# Antibody recognition of a Shewanella DUF7716 protein

The target was a DUF7716 domain-containing protein from Shewanella.

Target sequence: MRLTLTLETLLSQLGSFSWHLDVYKALEQPLNPTMAVLIIDDELEEERDQQDDPLDPQTQGYQYFLSIADLQSIKANLEQQMPNATLHDLIHAVSYYDQTDAYMNLES

Starting antibody Fv, numbered sequentially along each chain: VH: QVQLVQSGAEVKKPGASVKVSCKASGYVSLFLPMHWVRQAPGQGLEWMGYIIAGLGSIKYNEKFKGKATMTSDTSASTAYMELSSLRSDDTAVYYCARPADPESFASYWGQGTTVTVSS VL: DIVMTQSPSTLSASVGDRVTITCKASQSIKNNLAWYQQKPGKAPKLLISDASTLQSGVPSRFSGSGSGTEFTLTISSLQPDDFATYFCQQDDKGSVTFGQGTKLEIK

Structure prediction before any mutation:
């Protein structure tokens, strides 16, 4: 079973999701708060591509984004640097991580 | 605070089935797992699987595929585990358990349901 | 699958003793390890998460350490309430494995 949420709803409620779940997003969209994201329990997906990613989300225009664990780690890292981080700050940190595979460093 | 309250003890004959319930009180995220764990008399803890009710996702320990069926009723805040084709070695205490938050292990445990299978 | 091995299987100790229980994973589980206490006829109680994080309401005489493949639970000064069975548990990608348990007995 799959769940579709907005990005802002997911990020505001990260503490309500099991860490092993995976998140998918629409292909080629820049991140924004109202975009749809798809929550998948990857352990239950059967058909896969060569990178061992589920095929079914890809046929619906979704691509692998990040895991819940990744998002929780990004949030924790951001909050160490910016204790009063807003949702927009978190979206920026998530976008940076998604593009670079590294945490955003606010003192560069 | 969350409490998990399980259904009462069951005595069954070989070949029967049993359905154990686990009702949560208090706030419960539908996107965190409810685990089932068994403990045979004098033995350790054995993980049977989890259900994530909000996703309808279920993962079984391979040992229990075909033996156990996990379901949930989200409107009643209740998880179920059914055991089929009972044998004497299914005699155990069955626990439901769940985390308090996404990074924690099972913080909340039901009181356990004793299932005894004897002729 | 990951195998969790506890030692010793049984430990006899007196009130006031310092005791250590070891849990070894067959492969690295980083710090994804929990410790539980179980008394006869009762459900397990979570003591420590993430190898070393003490749960609320758990006495400070309990501590956990380790990472990778080898982990310890230490009770610095045993109290009568501490005689129980202790289990370690790993959680890696949703799959759960328990150690076989260590029974801590009064002697």
């Amino acid at each position: 079973m799959r769940l579709t949420l907005t990005l802002e709803t997911l990020l505001s409620q990260l503490g309500s999701f099991s860490w092993h779940l995976d998140v998918y997003k629409a292909l080629e969209q820049p991140l924004n708060p109202t975009m749809a994201v798809l929550i998948i329990d990857d352990e239950l997906e059967e058909e896969r591509d060569q990178q061992d990613d589920p095929l079914d989300p890809q046929t619906q225009g979704y691509q692998y984004f990040l895991s819940i664990a990744d998002l929780q780690s990004i949030k924790a890292n951001l909050e160490q640097q910016m204790p009063n981080a807003t949702l927009h700050d978190l979206i920026h940190a998530v976008s940076y991580y998604d593009q670079t595979d590294a945490y955003m460093n606010l003192e560069s | 605070q969350v409490q998990l309250v399980q259904s009462g003890a069951e005595v069954k004959k070989p070949g029967a089935s049993v359905k154990v319930s686990c009702k949560a009180s208090g706030y419960v995220s539908l996107f965190l797992p409810m685990h089932w764990v068994r403990q045979a008399p004098g033995q350790g803890l054995e993980w049977m699987g989890y259900i994530i009710a909000g996703l309808g996702s279920i993962k079984y320990n391979e040992k229990f595929k075909g033996k156990a069926t996990m379901t949930s009723d989200t409107s009643a805040s209740t998880a179920y585990m059914e055991l089929s084709s009972l044998r004497s070695d299914d005699t155990a205490v069955y626990y439901c358990a769940r985390p308090a938050d996404p990074e924690s292990f099972a913080s909340y445990w039901g009181q356990g349901t004793t299932v005894t299978v004897s002729s | 699958d990951i195998v969790m091995t506890q030692s010793p299987s049984t430990l006899s100790a007196s009130v006031g003793d310092r005791v250590t229980i070891t849990c070894k994973a067959s492969q690295s589980i980083k710090n994804n390890l929990a410790w539980y206490q179980q008394k006869p006829g009762k459900a397990p109680k979570l003591l420590i998460s993430d190898a070393s994080t003490l749960q609320s309401g758990v006495p400070s005489r309990f501590s956990g350490s380790g990472s990778g493949t080898e982990f310890t639970l230490t009770i610095s000064s045993l109290q009568p309430d501490d005689f129980a069975t202790y289990f370690c548990q790993q959680d890696d990608k949703g799959s759960v494995t328990f150690g076989q348990g260590t029974k801590l007995e009064i002697k």

All structures and outcomes described here were predicted by computation, and none was checked by experiment.

## CDR-H3 and target W19

The first design made the replacement S104K in heavy-chain CDR-H3, where serine had no lasting contact with the target. Predicted affinity increased greatly, and this design became the current lead. The lysine lay against target W19, and heavy-chain D101 gained a hydrogen bond to target S16, while heavy-chain Y27, L32 and P102 lost contact with target S16, S18 and Q72, respectively. Lysine's reach probably helped, since its methylene groups can cover an indole ring and its charge can attract the ring's electrons.

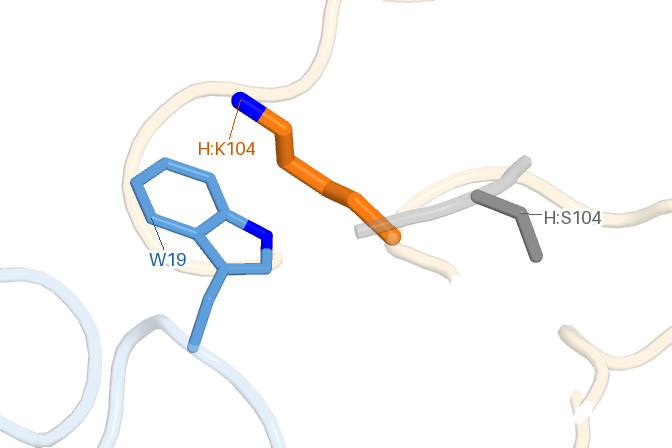
Heavy-chain S104K beside target W19, with the old side chain in gray, the new one in orange and the target in blue. Throughout, dashed lines are the polar contacts of just the one model drawn; the text follows the consensus of the predictions, so the two can differ.

Heavy-chain K104P next exchanged that lysine on target W19 for proline. The design scored below the current lead. Proline still touched W19, and light-chain D91 gained a hydrogen bond to it, but the bond between heavy-chain D101 and target S16 disappeared. Losing the charge or stiffening the loop may have outweighed the new bond.

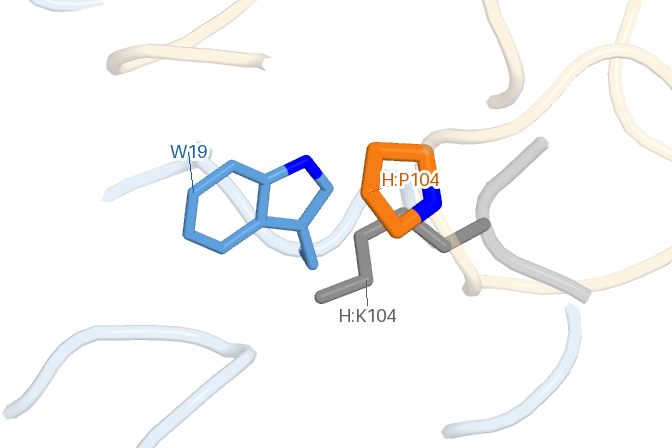
Heavy-chain K104P beside target W19.

## CDR-H2 and CDR-L3

Heavy-chain L55W was combined with light-chain D91Q. The leucine, in CDR-H2, had rested on target M1 and L21 and shared a backbone hydrogen bond with M1; the aspartate, in CDR-L3, had touched target W19. The pair was predicted to be severely damaging. No reliable binding arrangement emerged, so new contacts could not be assigned. Tryptophan may have been too bulky for the leucine's site, but either replacement could have been responsible.

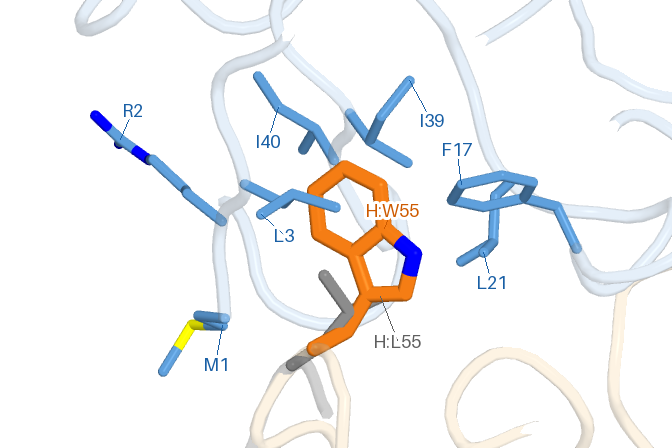
Heavy-chain L55W laid onto the earlier design's pose, near target M1, L3, L21 and I39.

Light-chain S95R altered a CDR-L3 serine that had no consistent partner on the target. The design was superior by the score and became the current lead, carrying heavy-chain K104 with it. The arginine formed a salt bridge with target E43, and heavy-chain L32 regained contact with target S18. The long cationic side chain apparently reached a carboxylate that serine could not, giving it a positive partner alongside heavy-chain K59.

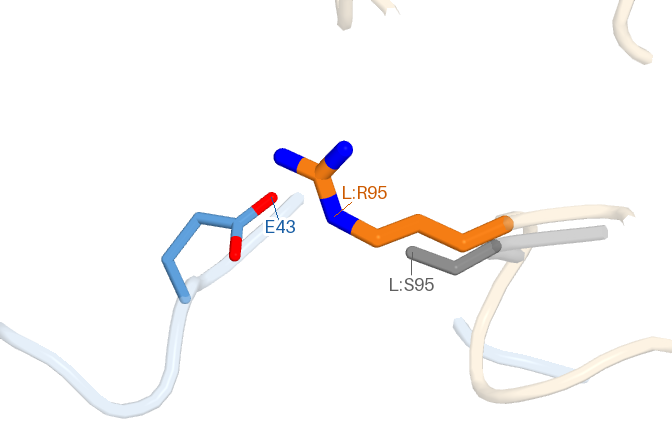
Light-chain S95R beside target E43.

## Around target S16, W19 and E43

Heavy-chain D101Y and light-chain D91F put aromatic rings in place of aspartates, the first hydrogen-bonded to target S16 and the second resting on target W19. Predicted affinity decreased. The tyrosine met target G15 without keeping the hydrogen bond, heavy-chain P102 lost its own contact with G15, and the phenylalanine lay against target W19 and H20. The added packing may not have repaid the lost polar interaction, although the effects of the two replacements could not be separated.

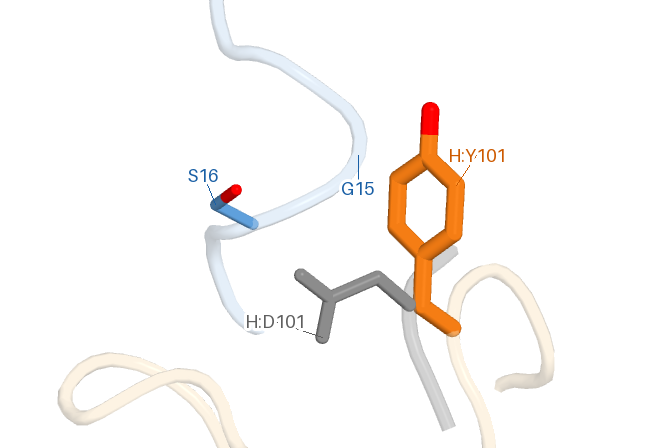
Heavy-chain D101Y beside target G15 and S16.

Another design paired heavy-chain K59N with light-chain K93M. The heavy-chain lysine had packed against target E43 in a salt bridge, whereas the light-chain lysine had only grazed target W19 and H20. This design scored far below the current lead. Methionine settled against target H20 and E43, but asparagine scarcely reached target E43 and L44, and light-chain R95 also lost its salt bridge. Leaving the glutamate beside a nonpolar group, without its positive partners, was a plausible cause.

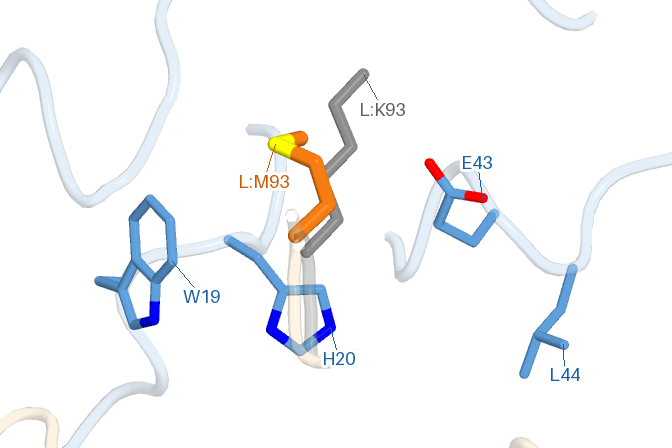
Light-chain K93M with target W19, H20, E43 and L44.

Heavy-chain K104I substituted a branched hydrocarbon for the lysine lying on target W19. Predicted affinity decreased sharply. Isoleucine kept the tryptophan contact, while heavy-chain L55 lost its contact with target L3. As with proline, merely touching W19 seemed insufficient, which suggested that lysine's charge, length or flexibility mattered. The contacts alone did not explain the size of the drop.

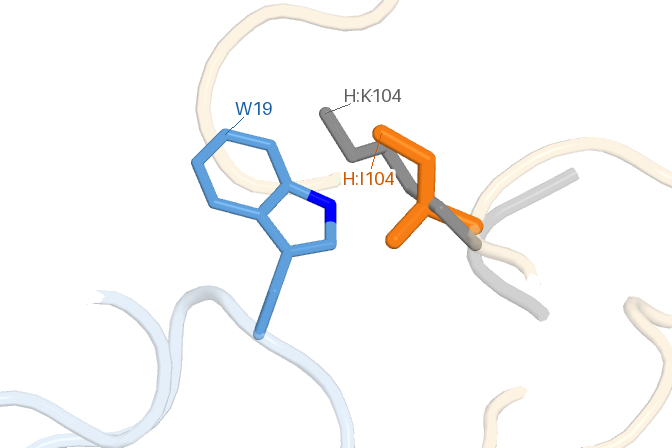
Heavy-chain K104I beside target W19.

Heavy-chain S29Q, in CDR-H1, came with light-chain N32M, in CDR-L1. The serine had sat against target S16 and hydrogen-bonded to its backbone, while the asparagine had only brushed target W19. The result was inferior by the score. Glutamine lost the bond and hardly touched S16, and heavy-chain P102 parted from target G15. Methionine did pack against target W19, and heavy-chain L55 against target R2, but these gains perhaps failed to offset a short, well-placed hydroxyl group.

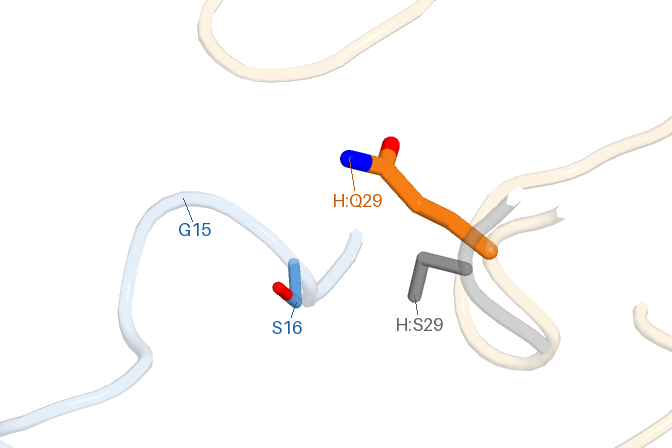
Heavy-chain S29Q beside target G15 and S16.

## The heavy-chain loops and the target's N-terminal region

Heavy-chain L55Q placed an amide where leucine had nestled against target L3 and L21. The replacement was predicted to be highly damaging, and the complex could no longer be modelled with confidence. Because it was made alone, it showed the importance of this position. The target leucines presumably needed a nonpolar partner, since their side chains could not replace the hydrogen bonds that glutamine makes with water.

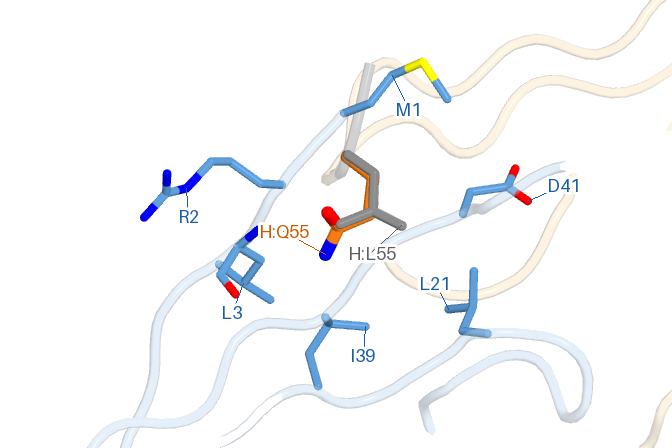
Heavy-chain L55Q laid onto the earlier design's pose, near target M1, L3, L21 and I39.

Heavy-chain F31Y and P102G were made together. The phenylalanine had packed against target L3 and F17 and shared a backbone hydrogen bond with target S18; the proline had rested on target G15. The pair was predicted to be advantageous, and both replacements entered the current lead. Tyrosine preserved the phenylalanine's contacts, while glycine formed a backbone-to-backbone hydrogen bond with G15. Unlike proline, glycine has a backbone NH and great conformational freedom, which could explain the gain, though a contribution from tyrosine could not be excluded.

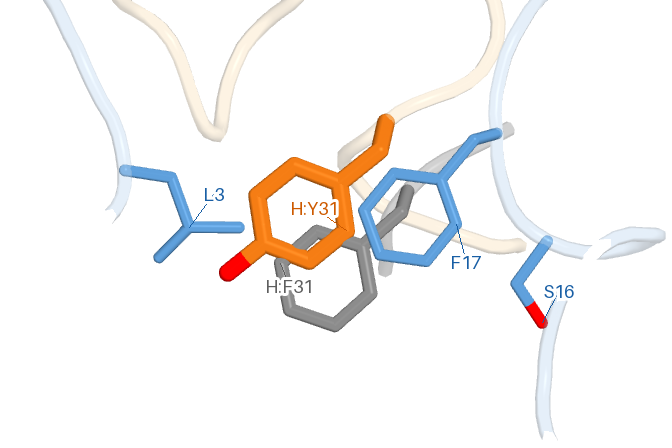
Heavy-chain F31Y with target L3, S16 and F17.

Heavy-chain G56L was joined by light-chain D91A. The glycine had made only glancing contact with target M1, and the aspartate had lain against target W19. These replacements were predicted to be tolerated, with little net change, and were not carried forward. Leucine packed against M1, while alanine nearly lost touch with W19. A gain may have cancelled a loss, or neither contact may have mattered much.

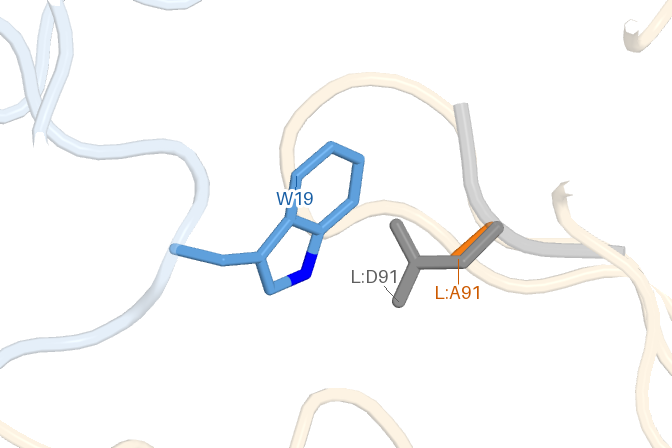
Light-chain D91A beside target W19.

Heavy-chain I58V shortened a CDR-H2 side chain that had no persistent target contact. Predicted affinity was essentially unchanged, and the current lead kept its isoleucine. Valine did not engage the target either, so the trimmed carbon probably had little part in recognition.

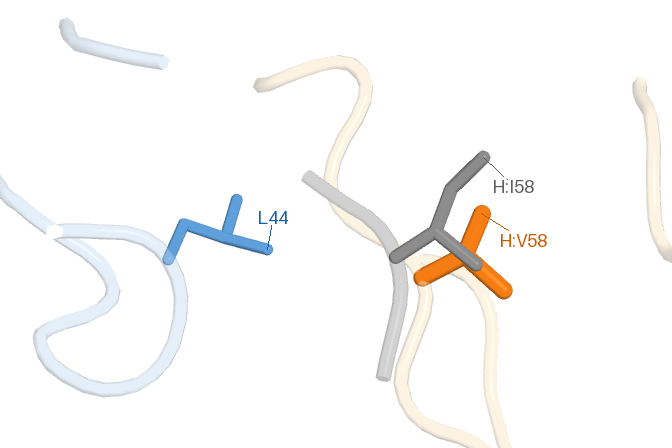
Heavy-chain I58V with target L44.

Heavy-chain L32G removed a CDR-H1 side chain that had stretched across target S16, F17 and S18. The design scored below the current lead. Glycine only skimmed S16 and S18, and heavy-chain D101 lost both its packing against target G15 and its hydrogen bond to target S16. The leucine therefore seemed both to cover this segment and to help position it against CDR-H3.

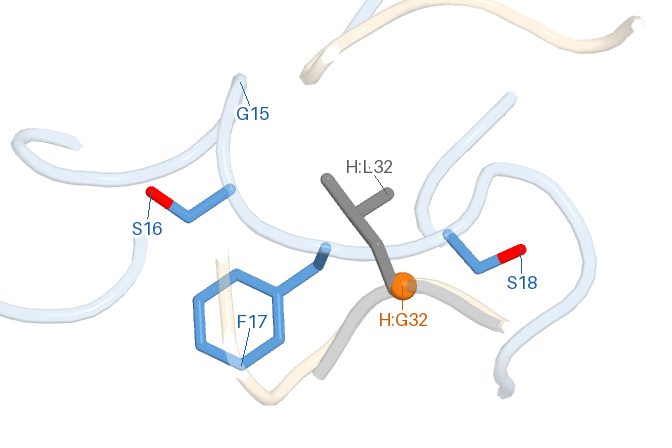
Heavy-chain L32G with target G15, S16, F17 and S18.

## Across the site, from target G15 to E43

The next design combined heavy-chain Y31I and S57D. The tyrosine had contacted target L3 and F17, with a backbone bond to target S18, and the serine had touched and hydrogen-bonded to target D41. The design was far inferior by the score and yielded no dependable model of the complex. Aspartate may have repelled D41, and isoleucine may have fitted poorly where a flat ring had been; their shares of the loss remained unknown.

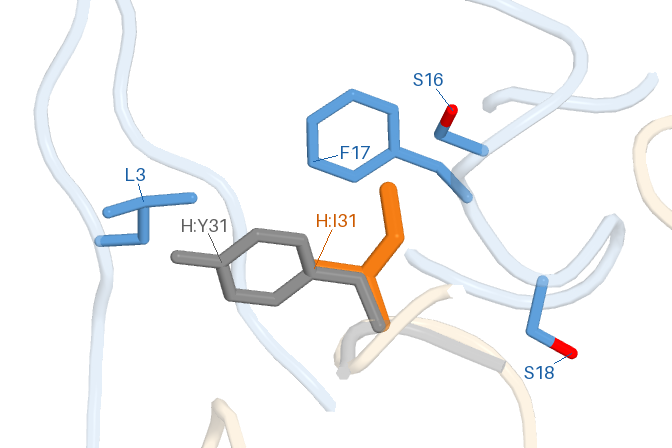
Heavy-chain Y31I laid onto the earlier design's pose, near target L3, S16, F17 and S18.

Heavy-chain L55Y and G102H enlarged both the leucine on target L3 and L21 and the glycine bonded to the backbone of target G15. A large decrease in predicted affinity followed. Tyrosine kept the leucine's partners and added target R2 and I39, while histidine kept the backbone bond and packed against G15. Elsewhere, however, heavy-chain L32 lost contact with target S18, and light-chain R95 lost its salt bridge to target E43. One or both larger side chains may have shifted the antibody enough to disturb distant interactions.

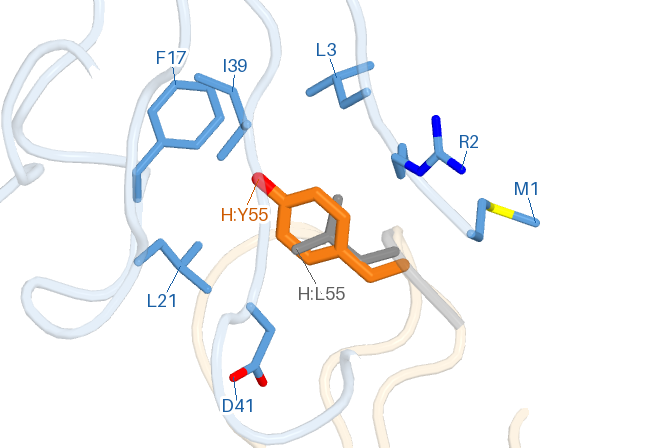
Heavy-chain L55Y with target R2, L3, L21 and I39.

Heavy-chain K104F and light-chain D91N removed the charges from two residues that had both lain against target W19. The combination was predicted to be damaging and was not retained. Phenylalanine and asparagine each still touched the tryptophan, so the contacts offered no clear explanation. The result was consistent with a preference for a flexible cation at heavy-chain position 104, although the light-chain replacement might also have contributed.

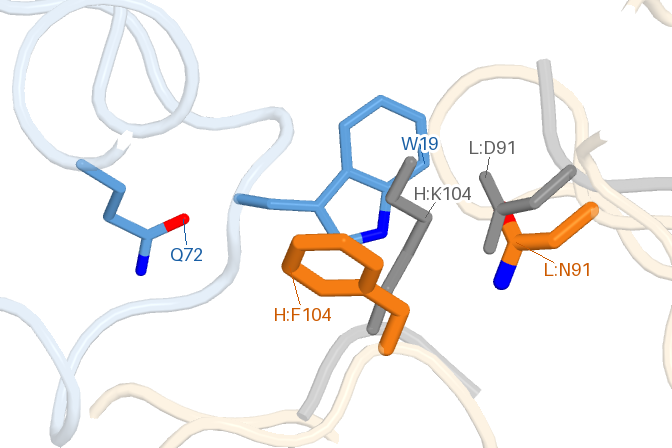
Heavy-chain K104F and light-chain D91N with target W19 and Q72.

## The assembled interface

The best design overall carried heavy-chain F31Y, P102G and S104K together with light-chain S95R. It scored far above the starting antibody, and its interface was modelled with confidence.

Final sequence: VH: QVQLVQSGAEVKKPGASVKVSCKASGYVSLYLPMHWVRQAPGQGLEWMGYIIAGLGSIKYNEKFKGKATMTSDTSASTAYMELSSLRSDDTAVYYCARPADGEKFASYWGQGTTVTVSS VL: DIVMTQSPSTLSASVGDRVTITCKASQSIKNNLAWYQQKPGKAPKLLISDASTLQSGVPSRFSGSGSGTEFTLTISSLQPDDFATYFCQQDDKGRVTFGQGTKLEIK

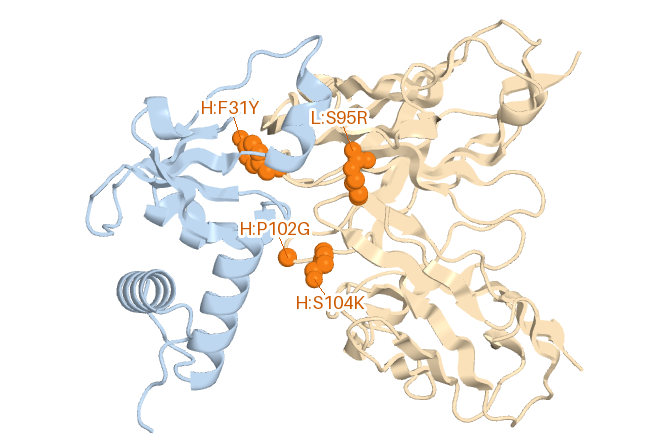
The whole final complex, with the target in pale blue, the antibody in pale orange and the side chains that differ from the start as orange spheres.

The predictions favored nonpolar side chains of suitable size around target L3, F17 and L21: leucine at heavy-chain positions 32 and 55, and probably an aromatic ring at heavy-chain position 31. Along target G15 to S18, they favored hydrogen bonds from the short side chains of heavy-chain S29 and D101 and from the backbones of heavy-chain Y31 and G102. Target W19 was best served by lysine at heavy-chain position 104, and target E43 by the positive charges of heavy-chain K59 and light-chain R95. Heavy-chain S57 and the unvaried Y50 supplied hydrogen bonds to target D41, with Y50 also engaging target H20.

In the heavy chain, the predictions argued against glutamine at position 55, glycine at 32 and uncharged substitutes at 104. Less certainly, because the replacements came in pairs, they disfavored large rings at 55, an acid at 57 and loss of the charge at 59. Added packing was generally not favored when it came at the expense of an existing hydrogen bond or salt bridge.